# Fitting a helical minibinder to the strands and loops of a nuclease

This site on a Hyphomicrobiales nuclease mixes exposed hydrophobic side chains with charged and polar ones. A binder has to cover the greasy surface while leaving the polar groups with either a partner or access to water.

Target sequence: MKNTARVFTGAVMAVLLAGAAQAGGDYVLLAHPEAVDGNTLIDDNGRLYRLHAIDAPDIGQQCLAADGAEYSCGEQARAALADMIDGILTCDLVKPDAPEHKEVRCHDFAGRDIGQLLISAGWALPDRSVGLDYVWEEMEAEARSLGLWQGRFVTPERWRAGARL

Starting minibinder, 79 residues: KKLTIKQLDALIDAVIDILYKLNKIEKQLYKEGSKESNKLADETLDIMFDLQEIKVVLRAMKAQAEAAVAAGGKDDDDD

This is the structural model for those sequences.
């Protein structure tokens, strides 16, 4: 089985199509990446890809379900991301590379934004520090009590700062 | 002569349909798990990578054609 990432520029595709058209900015194609948490994918070379503009619960994070029972929302967010990986993801590079990870926006083969899907399912929150992306999707997930919104939770930012329920 | 927005849509739709079918075939071949089926799955995945790259270029071409129409240009489908 082949878990690979291919970094591409428009020059390769221009040759194949004999066209003057050039693909947009830099991107990577990810086949069978693994979800390490609800925010982060890893390829078979160990390179990390963080989904831009979202913040999912950390892997050890606990939340409260609708009935007040404690559950592992970090693991549920990771599982939700893993379930949304279908086929090859096209991941646009958003920022210059950091040593630890690439910042990406990923789309499945049907063109669906994976970050948008996570927010709409209630398993991540928009990262308001980088913009206003996904605000509508968060509002709908909250209104439908989906994912994290089924009960009480500490935001992932506050959890990392030591806050607990 | 440039491809029209309608022609680009048709090509993109065809690539998506092929990718959908190949994705199902690739998953089934890995599930079977034999040496021969895994080799075929790897070859299927290589084809999927090539088609995904083609789709990226087709979408960039469509976006360029749409921008030209929005700026007052004409798509050849109007002929």
């Amino acid at each position: 089985m082949k878990n690979t990432a291919r970094v591409f520029t428009g020059a390769v595709m221009a040759v194949l199509l004999a066209g003057a058209a050039q693909a947009g900015g830099d991107y990577v194609l990810l086949a069978h990446p693994e979800a390490v948490d609800g925010n982060t994918l890893i390829d078979d070379n160990g390179r990390l890809y963080r989904l831009h503009a979202i913040d999912a619960p950390d892997i050890g994070q606990q939340c409260l379900a609708a009935d007040g029972a404690e559950y592992s929302c970090g693991e549920q967010a990771r599982a939700a991301l893993a379930d949304m990986i279908d086929g090859i993801l096209t991941c646009d590079l958003v920022k210059p590379d950091a040593p630890e990870h690439k910042e990406v926006r990923c789309h499945d083969f049907a063109g669906r934004d994976i970050g948008q899907l996570l927010i709409s399912a209630g398993w991540a929150l928009p990262d308001r520090s980088v913009g206003l992306d996904y605000v509508w999707e968060e509002m709908e997930a909250e209104a439908r009590s989906l994912g994290l919104w089924q009960g009480r939770f500490v935001t992932p930012e506050r959890w990392r700062a030591g806050a607990r329920l | 002569k440039k491809l029209t927005i309608k022609q680009l849509d048709a090509l993109i739709d065809a690539v998506i349909d092929i990718l959908y079918k190949l994705n199902k075939i690739e998953k089934q071949l890995y599930k079977e798990g034999s040496k021969e089926s895994n080799k075929l799955a790897d070859e299927t995945l290589d084809i999927m990578f090539d088609l995904q790259e083609i789709k990226v270029v087709l979408r960039a071409m469509k976006a360029q054609a749409e921008a030209a129409v929005a700026a007052g240009g004409k798509d050849d489908d109007d002929d």

All structures and binding outcomes here were computed from modelled complexes, not measured.

In the starting model, binder helix 2 lay across the target's strands, covering Y27, L29, A31 and I88 and forming salt bridges with target R6. Helix 1 met target loop residues, including H32, D86 and F109. Each variant was made from the best design so far and compared with it.

## Helix 2 and the strand surface

The predicted affinity class for E53N was unaltered. The binder's glutamate had rested against target F8, and asparagine kept that contact while adding a hydrogen bond to target Y27. A new hydrogen bond may gain little when both partners must give up water to form it. The mutation was not kept.

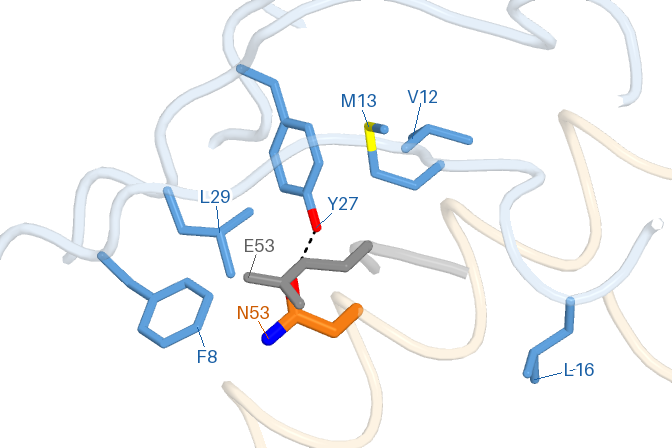
E53N near target F8 and Y27, with the old side chain in gray, the new one in orange and target residues in blue. Throughout, dashed lines are the polar contacts of just the one model drawn; the text follows the consensus of the predictions, so the two can differ.

With M61I in place, the target was predicted to be engaged about as well as before. Methionine had only grazed target A21, and isoleucine found no lasting contact, so little seemed to be at stake. Methionine stayed.

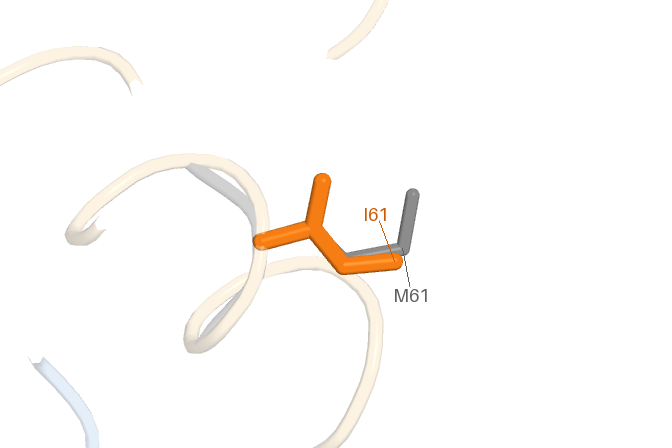
M61I, with the old binder laid onto the new pose and no target residue close enough to draw.

Engineered into the starting design, M48Q roughly preserved modelled binding. Methionine had packed against target I88, which glutamine only brushed. That hydrophobic contact was apparently dispensable, but the swap brought no advantage and was dropped.

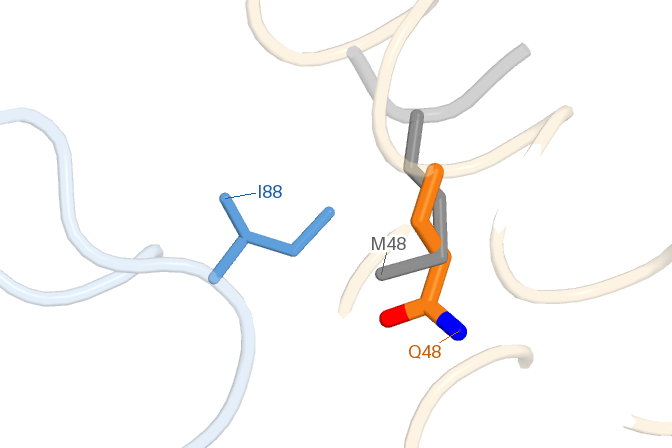
M48Q beside target I88.

Relative to the best design so far, D42L with E53K was expected to bind worse. Binder D42 had lightly touched target K2, and binder E53 had lain against target F8. The variant could not be placed reliably, so its contacts were unknown. Removing two acids and adding a lysine might suit a surface bearing K2 and R6 poorly, though neither mutation could be blamed alone. Both were discarded.

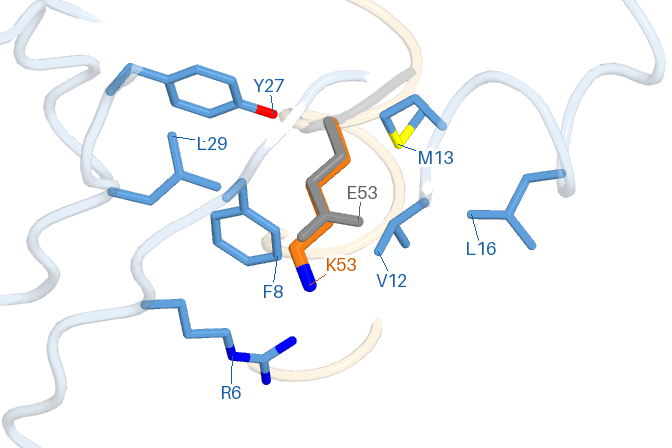
E53K near target R6, F8 and Y27, with the variant laid onto the earlier design's pose.

Following L45D and I54L together, predicted binding was reduced. Binder L45 had nestled against target K2, A31 and I88, whereas binder I54 had no consistent partner on the target. No trustworthy pose emerged. The cost of putting a carboxylate on largely nonpolar surface was a plausible cause, but the mutations were not separated, and neither was kept.

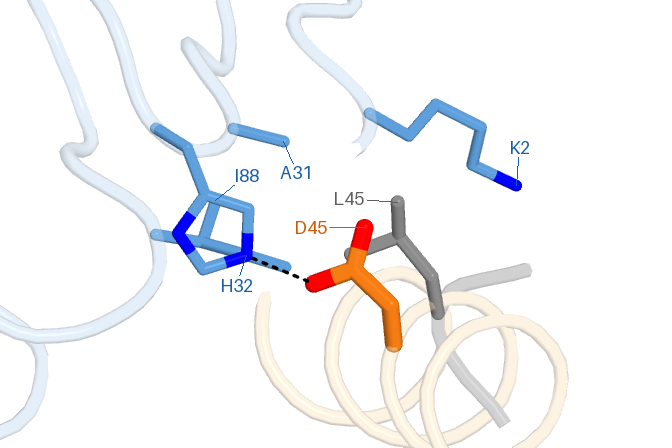
L45D among target K2, A31, H32 and I88.

Per the model, binding after Q52R moved sharply downward. Glutamine had packed against target L29 and I88, hydrogen bonding to the I88 backbone and to target T90. The arginine variant had no dependable pose, but a longer, charged side chain may have been hard to accommodate so close to the strands. It was rejected.

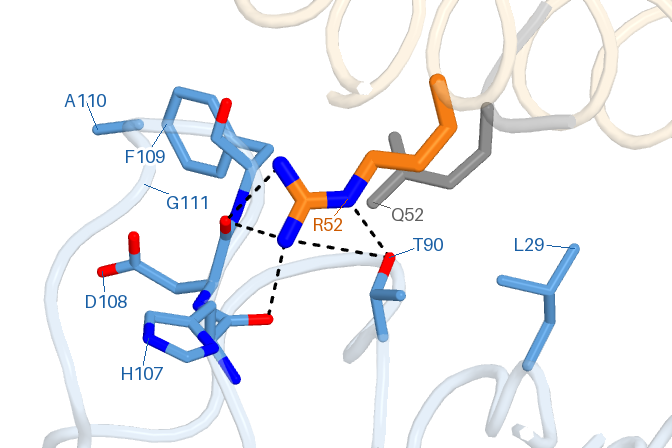
Q52R with target L29, T90 and the stretch from H107 to G111.

The computed affinity class for D50Q plus R59M was essentially unchanged. Binder position 50 lost its salt bridge to target R6, and position 59 lost its faint contact with target A110 and G111. Binder D46 also paired with R6, which may have made the lost bridge redundant. The pair was not carried forward.

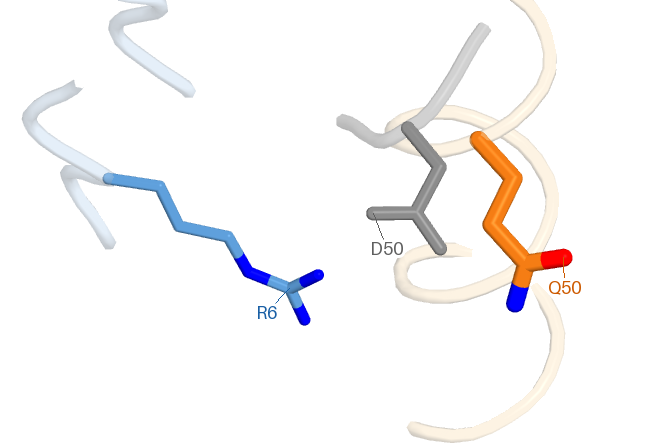
D50Q beside target R6.

With V57A in place, the modelled binder engaged the target about equally well. Valine had contacted target L17. Alanine reached both M13 and L17 on that target helix, and binder M61 also settled against L17. These adjustments may have offset the smaller side chain. Valine was retained.

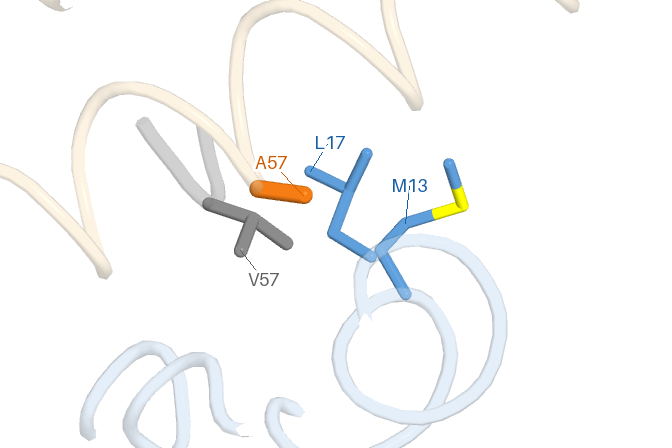
V57A beside target M13 and L17.

## Helix 1 and the target loops

Introduced into the best design so far, Y30R left predicted binding about where it was. Tyrosine had leaned on target M1, while arginine merely skimmed target H32. The ring's contact therefore appeared to contribute little, and the design stayed as it was.

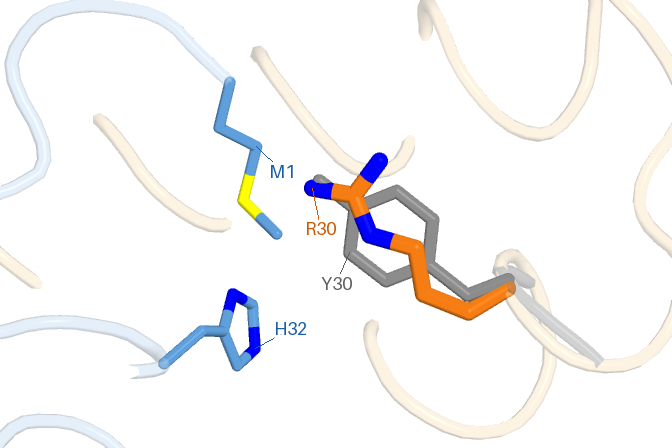
Y30R near target M1 and H32, with the old binder laid onto the new pose.

Relative to that same design, N23Q was expected to bind similarly. The longer amide kept the hydrogen bond to target D86 and added packing against target F109, as did binder M48 and Q52. The extra contacts brought no clear benefit, and the mutation was left out.

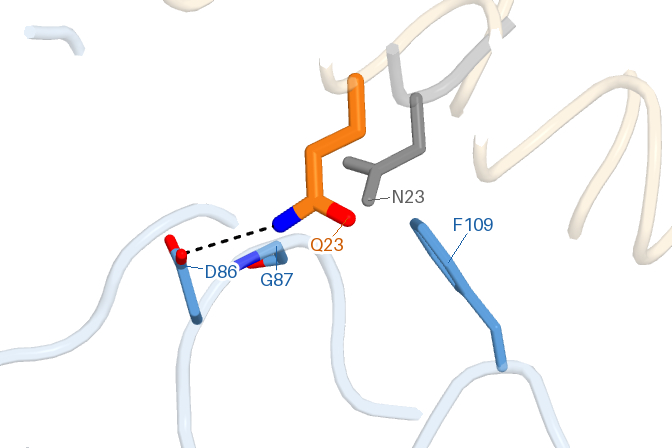
N23Q with target D86, G87 and F109.

Following E26T, computed binding to the target was reduced. Glutamate had both hydrogen bonded to target H32 and lain against it. The variant's placement was uncertain, but threonine may have been too short to reach the histidine, and its branched side chain is also less favorable in a helix. Glutamate stayed.

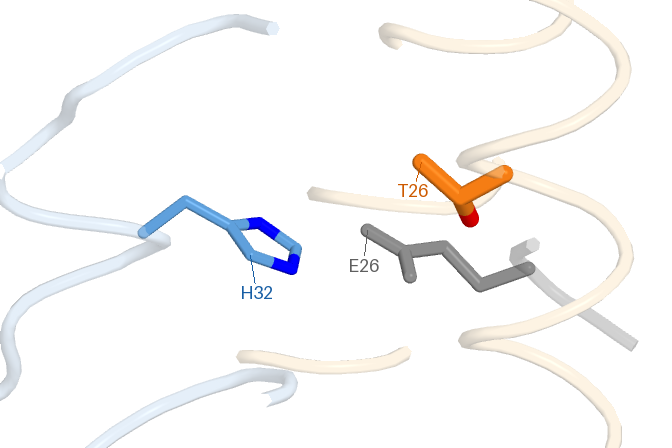
E26T beside target H32.

## The middle of helix 2, over target L29 and I88

Per the model, binding after L3P and F49L moved upward, and this variant became the best design so far. Binder position 3, in a loop, made no stable target contact before or after. At position 49, leucine kept the phenylalanine's contacts with target T4, R6, L29 and I88 but no longer reached A31.

Elsewhere, binder E53 gained a salt bridge to target R6, binder N23 met target F109, and binder L45 met target H32. Binder Q52 lost its hydrogen bond to the target I88 backbone. The smaller leucine may have let the helices settle differently, although a contribution from the proline could not be excluded.

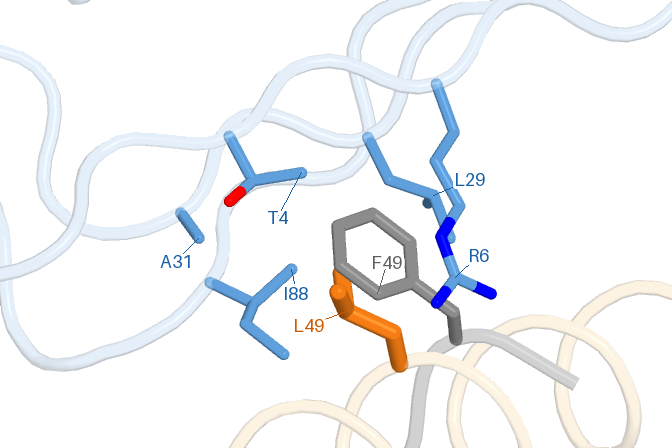
F49L among target T4, R6, L29, A31 and I88.

The predicted affinity class for Q52A was greatly improved, and the mutation was carried forward with L3P and F49L. Alanine gave up the hydrogen bond to target T90 while staying against target L29, and binder I16 gained contact with target F109.

Together with the Q52R result on the earlier background, this suggested a tight spot better suited to a small nonpolar residue. Glutamine's hydrogen bond may not have repaid the cost of fitting and desolvating its amide. Alanine's strong preference for helices could also have helped.

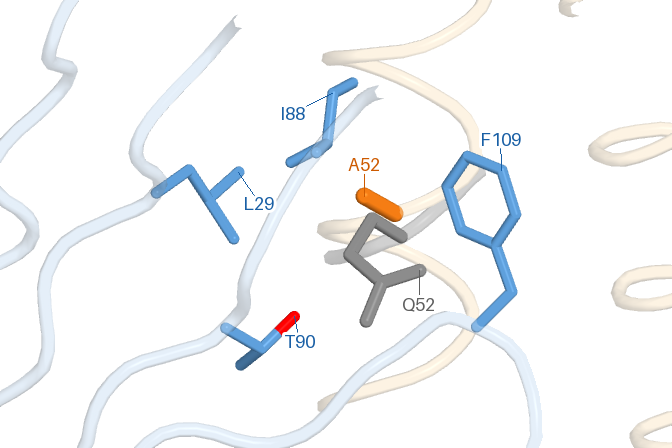
Q52A with target L29, I88, T90 and F109.

## The edge at the target's N-terminus

With Y30R in place on this updated design, the target was again predicted to be engaged about equally well. Tyrosine had contacted target M1 and hydrogen bonded to the backbone of target K2, and arginine kept only the M1 contact. A neutral result on both backgrounds suggested that the ring was not essential. The mutation was not adopted.

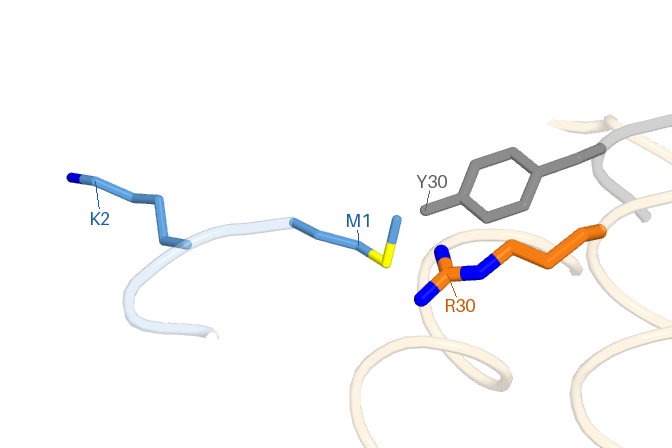
Y30R beside target M1 and K2.

## The surfaces around target Y27 and F109

Engineered into the best design so far, V56D greatly loosened predicted binding. Valine had packed against target Y27, whereas aspartate contacted target T90 and hydrogen bonded to it. Binder R59 gained hydrogen bonds to the target backbone at F109 and A110, but binder K55 lost its own to F109. Binder D46 also lost its salt bridge to target K2, and binder V57 its contact with target L17. The new polar bonds probably could not compensate for placing a charge where hydrophobic packing had been. Valine stayed.

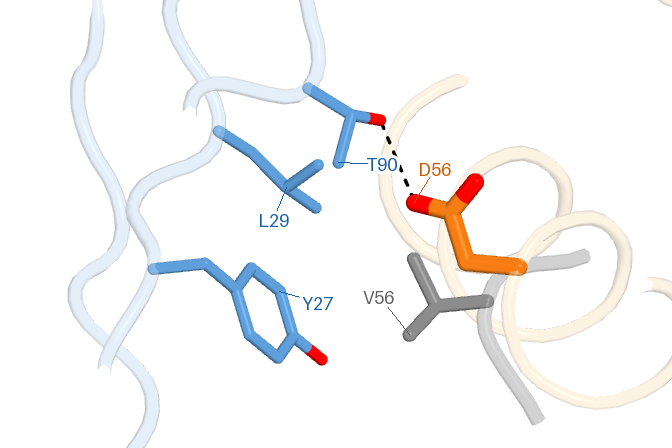
V56D with target Y27, L29 and T90.

Relative to the best design so far, Y20S with N23D was expected to bind far worse. Serine hardly reached target F109, which the tyrosine had packed against. Aspartate still touched F109, but replaced a hydrogen bond to target D86 with a negative charge close to that acid. Lost aromatic packing and charge repulsion were both plausible causes, and their shares could not be separated. Neither mutation was kept.

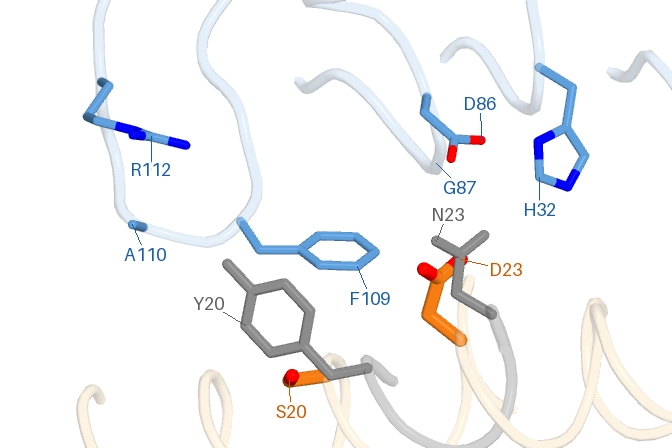
Y20S and N23D near target H32, D86, F109 and R112.

## What this target wants from a binder

The best design overall carried L3P, F49L and Q52A. It was predicted to bind far better than the start, with a confidently modelled interface.

Final sequence: KKPTIKQLDALIDAVIDILYKLNKIEKQLYKEGSKESNKLADETLDIMLDLAEIKVVLRAMKAQAEAAVAAGGKDDDDD

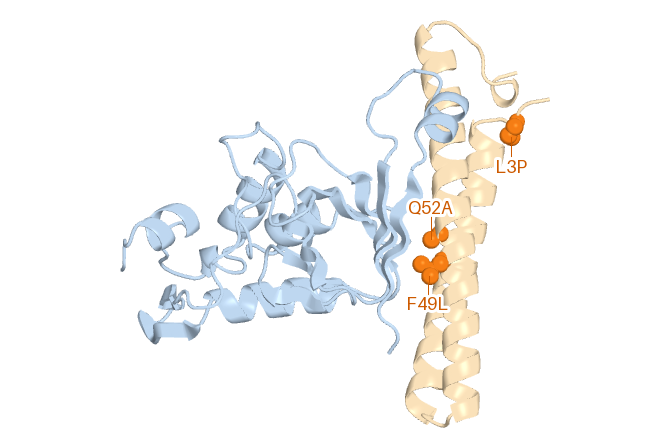
The final complex, with the target in pale blue, the binder in pale orange and side chains that differ from the start as orange spheres.

The predictions favored a compact, nonpolar face on binder helix 2: L45 and L49 over target I88, a small A52 against target L29, and V56 against target Y27. The clearest gain came from alanine at 52, while leucine at 49 was tested only alongside L3P.

On helix 1, they favored keeping binder E26 against target H32, an aromatic at 20 against target F109, and a neutral amide at 23 for target D86, with the evidence against replacing the last two coming from a paired change. Binder K27 and D46 supplied salt bridges but were never varied. Binder positions 30, 48, 50, 57, 59 and 61 tolerated the substitutions tried, and 53 tolerated asparagine.

The predictions argued against arginine at binder position 52, aspartate at 56 and threonine at 26. Paired mutations also cast doubt on acids at 23 and 45, and on making helix 2 more positive. Overall, they favored close fit and compatible charge over simply adding hydrogen bonds.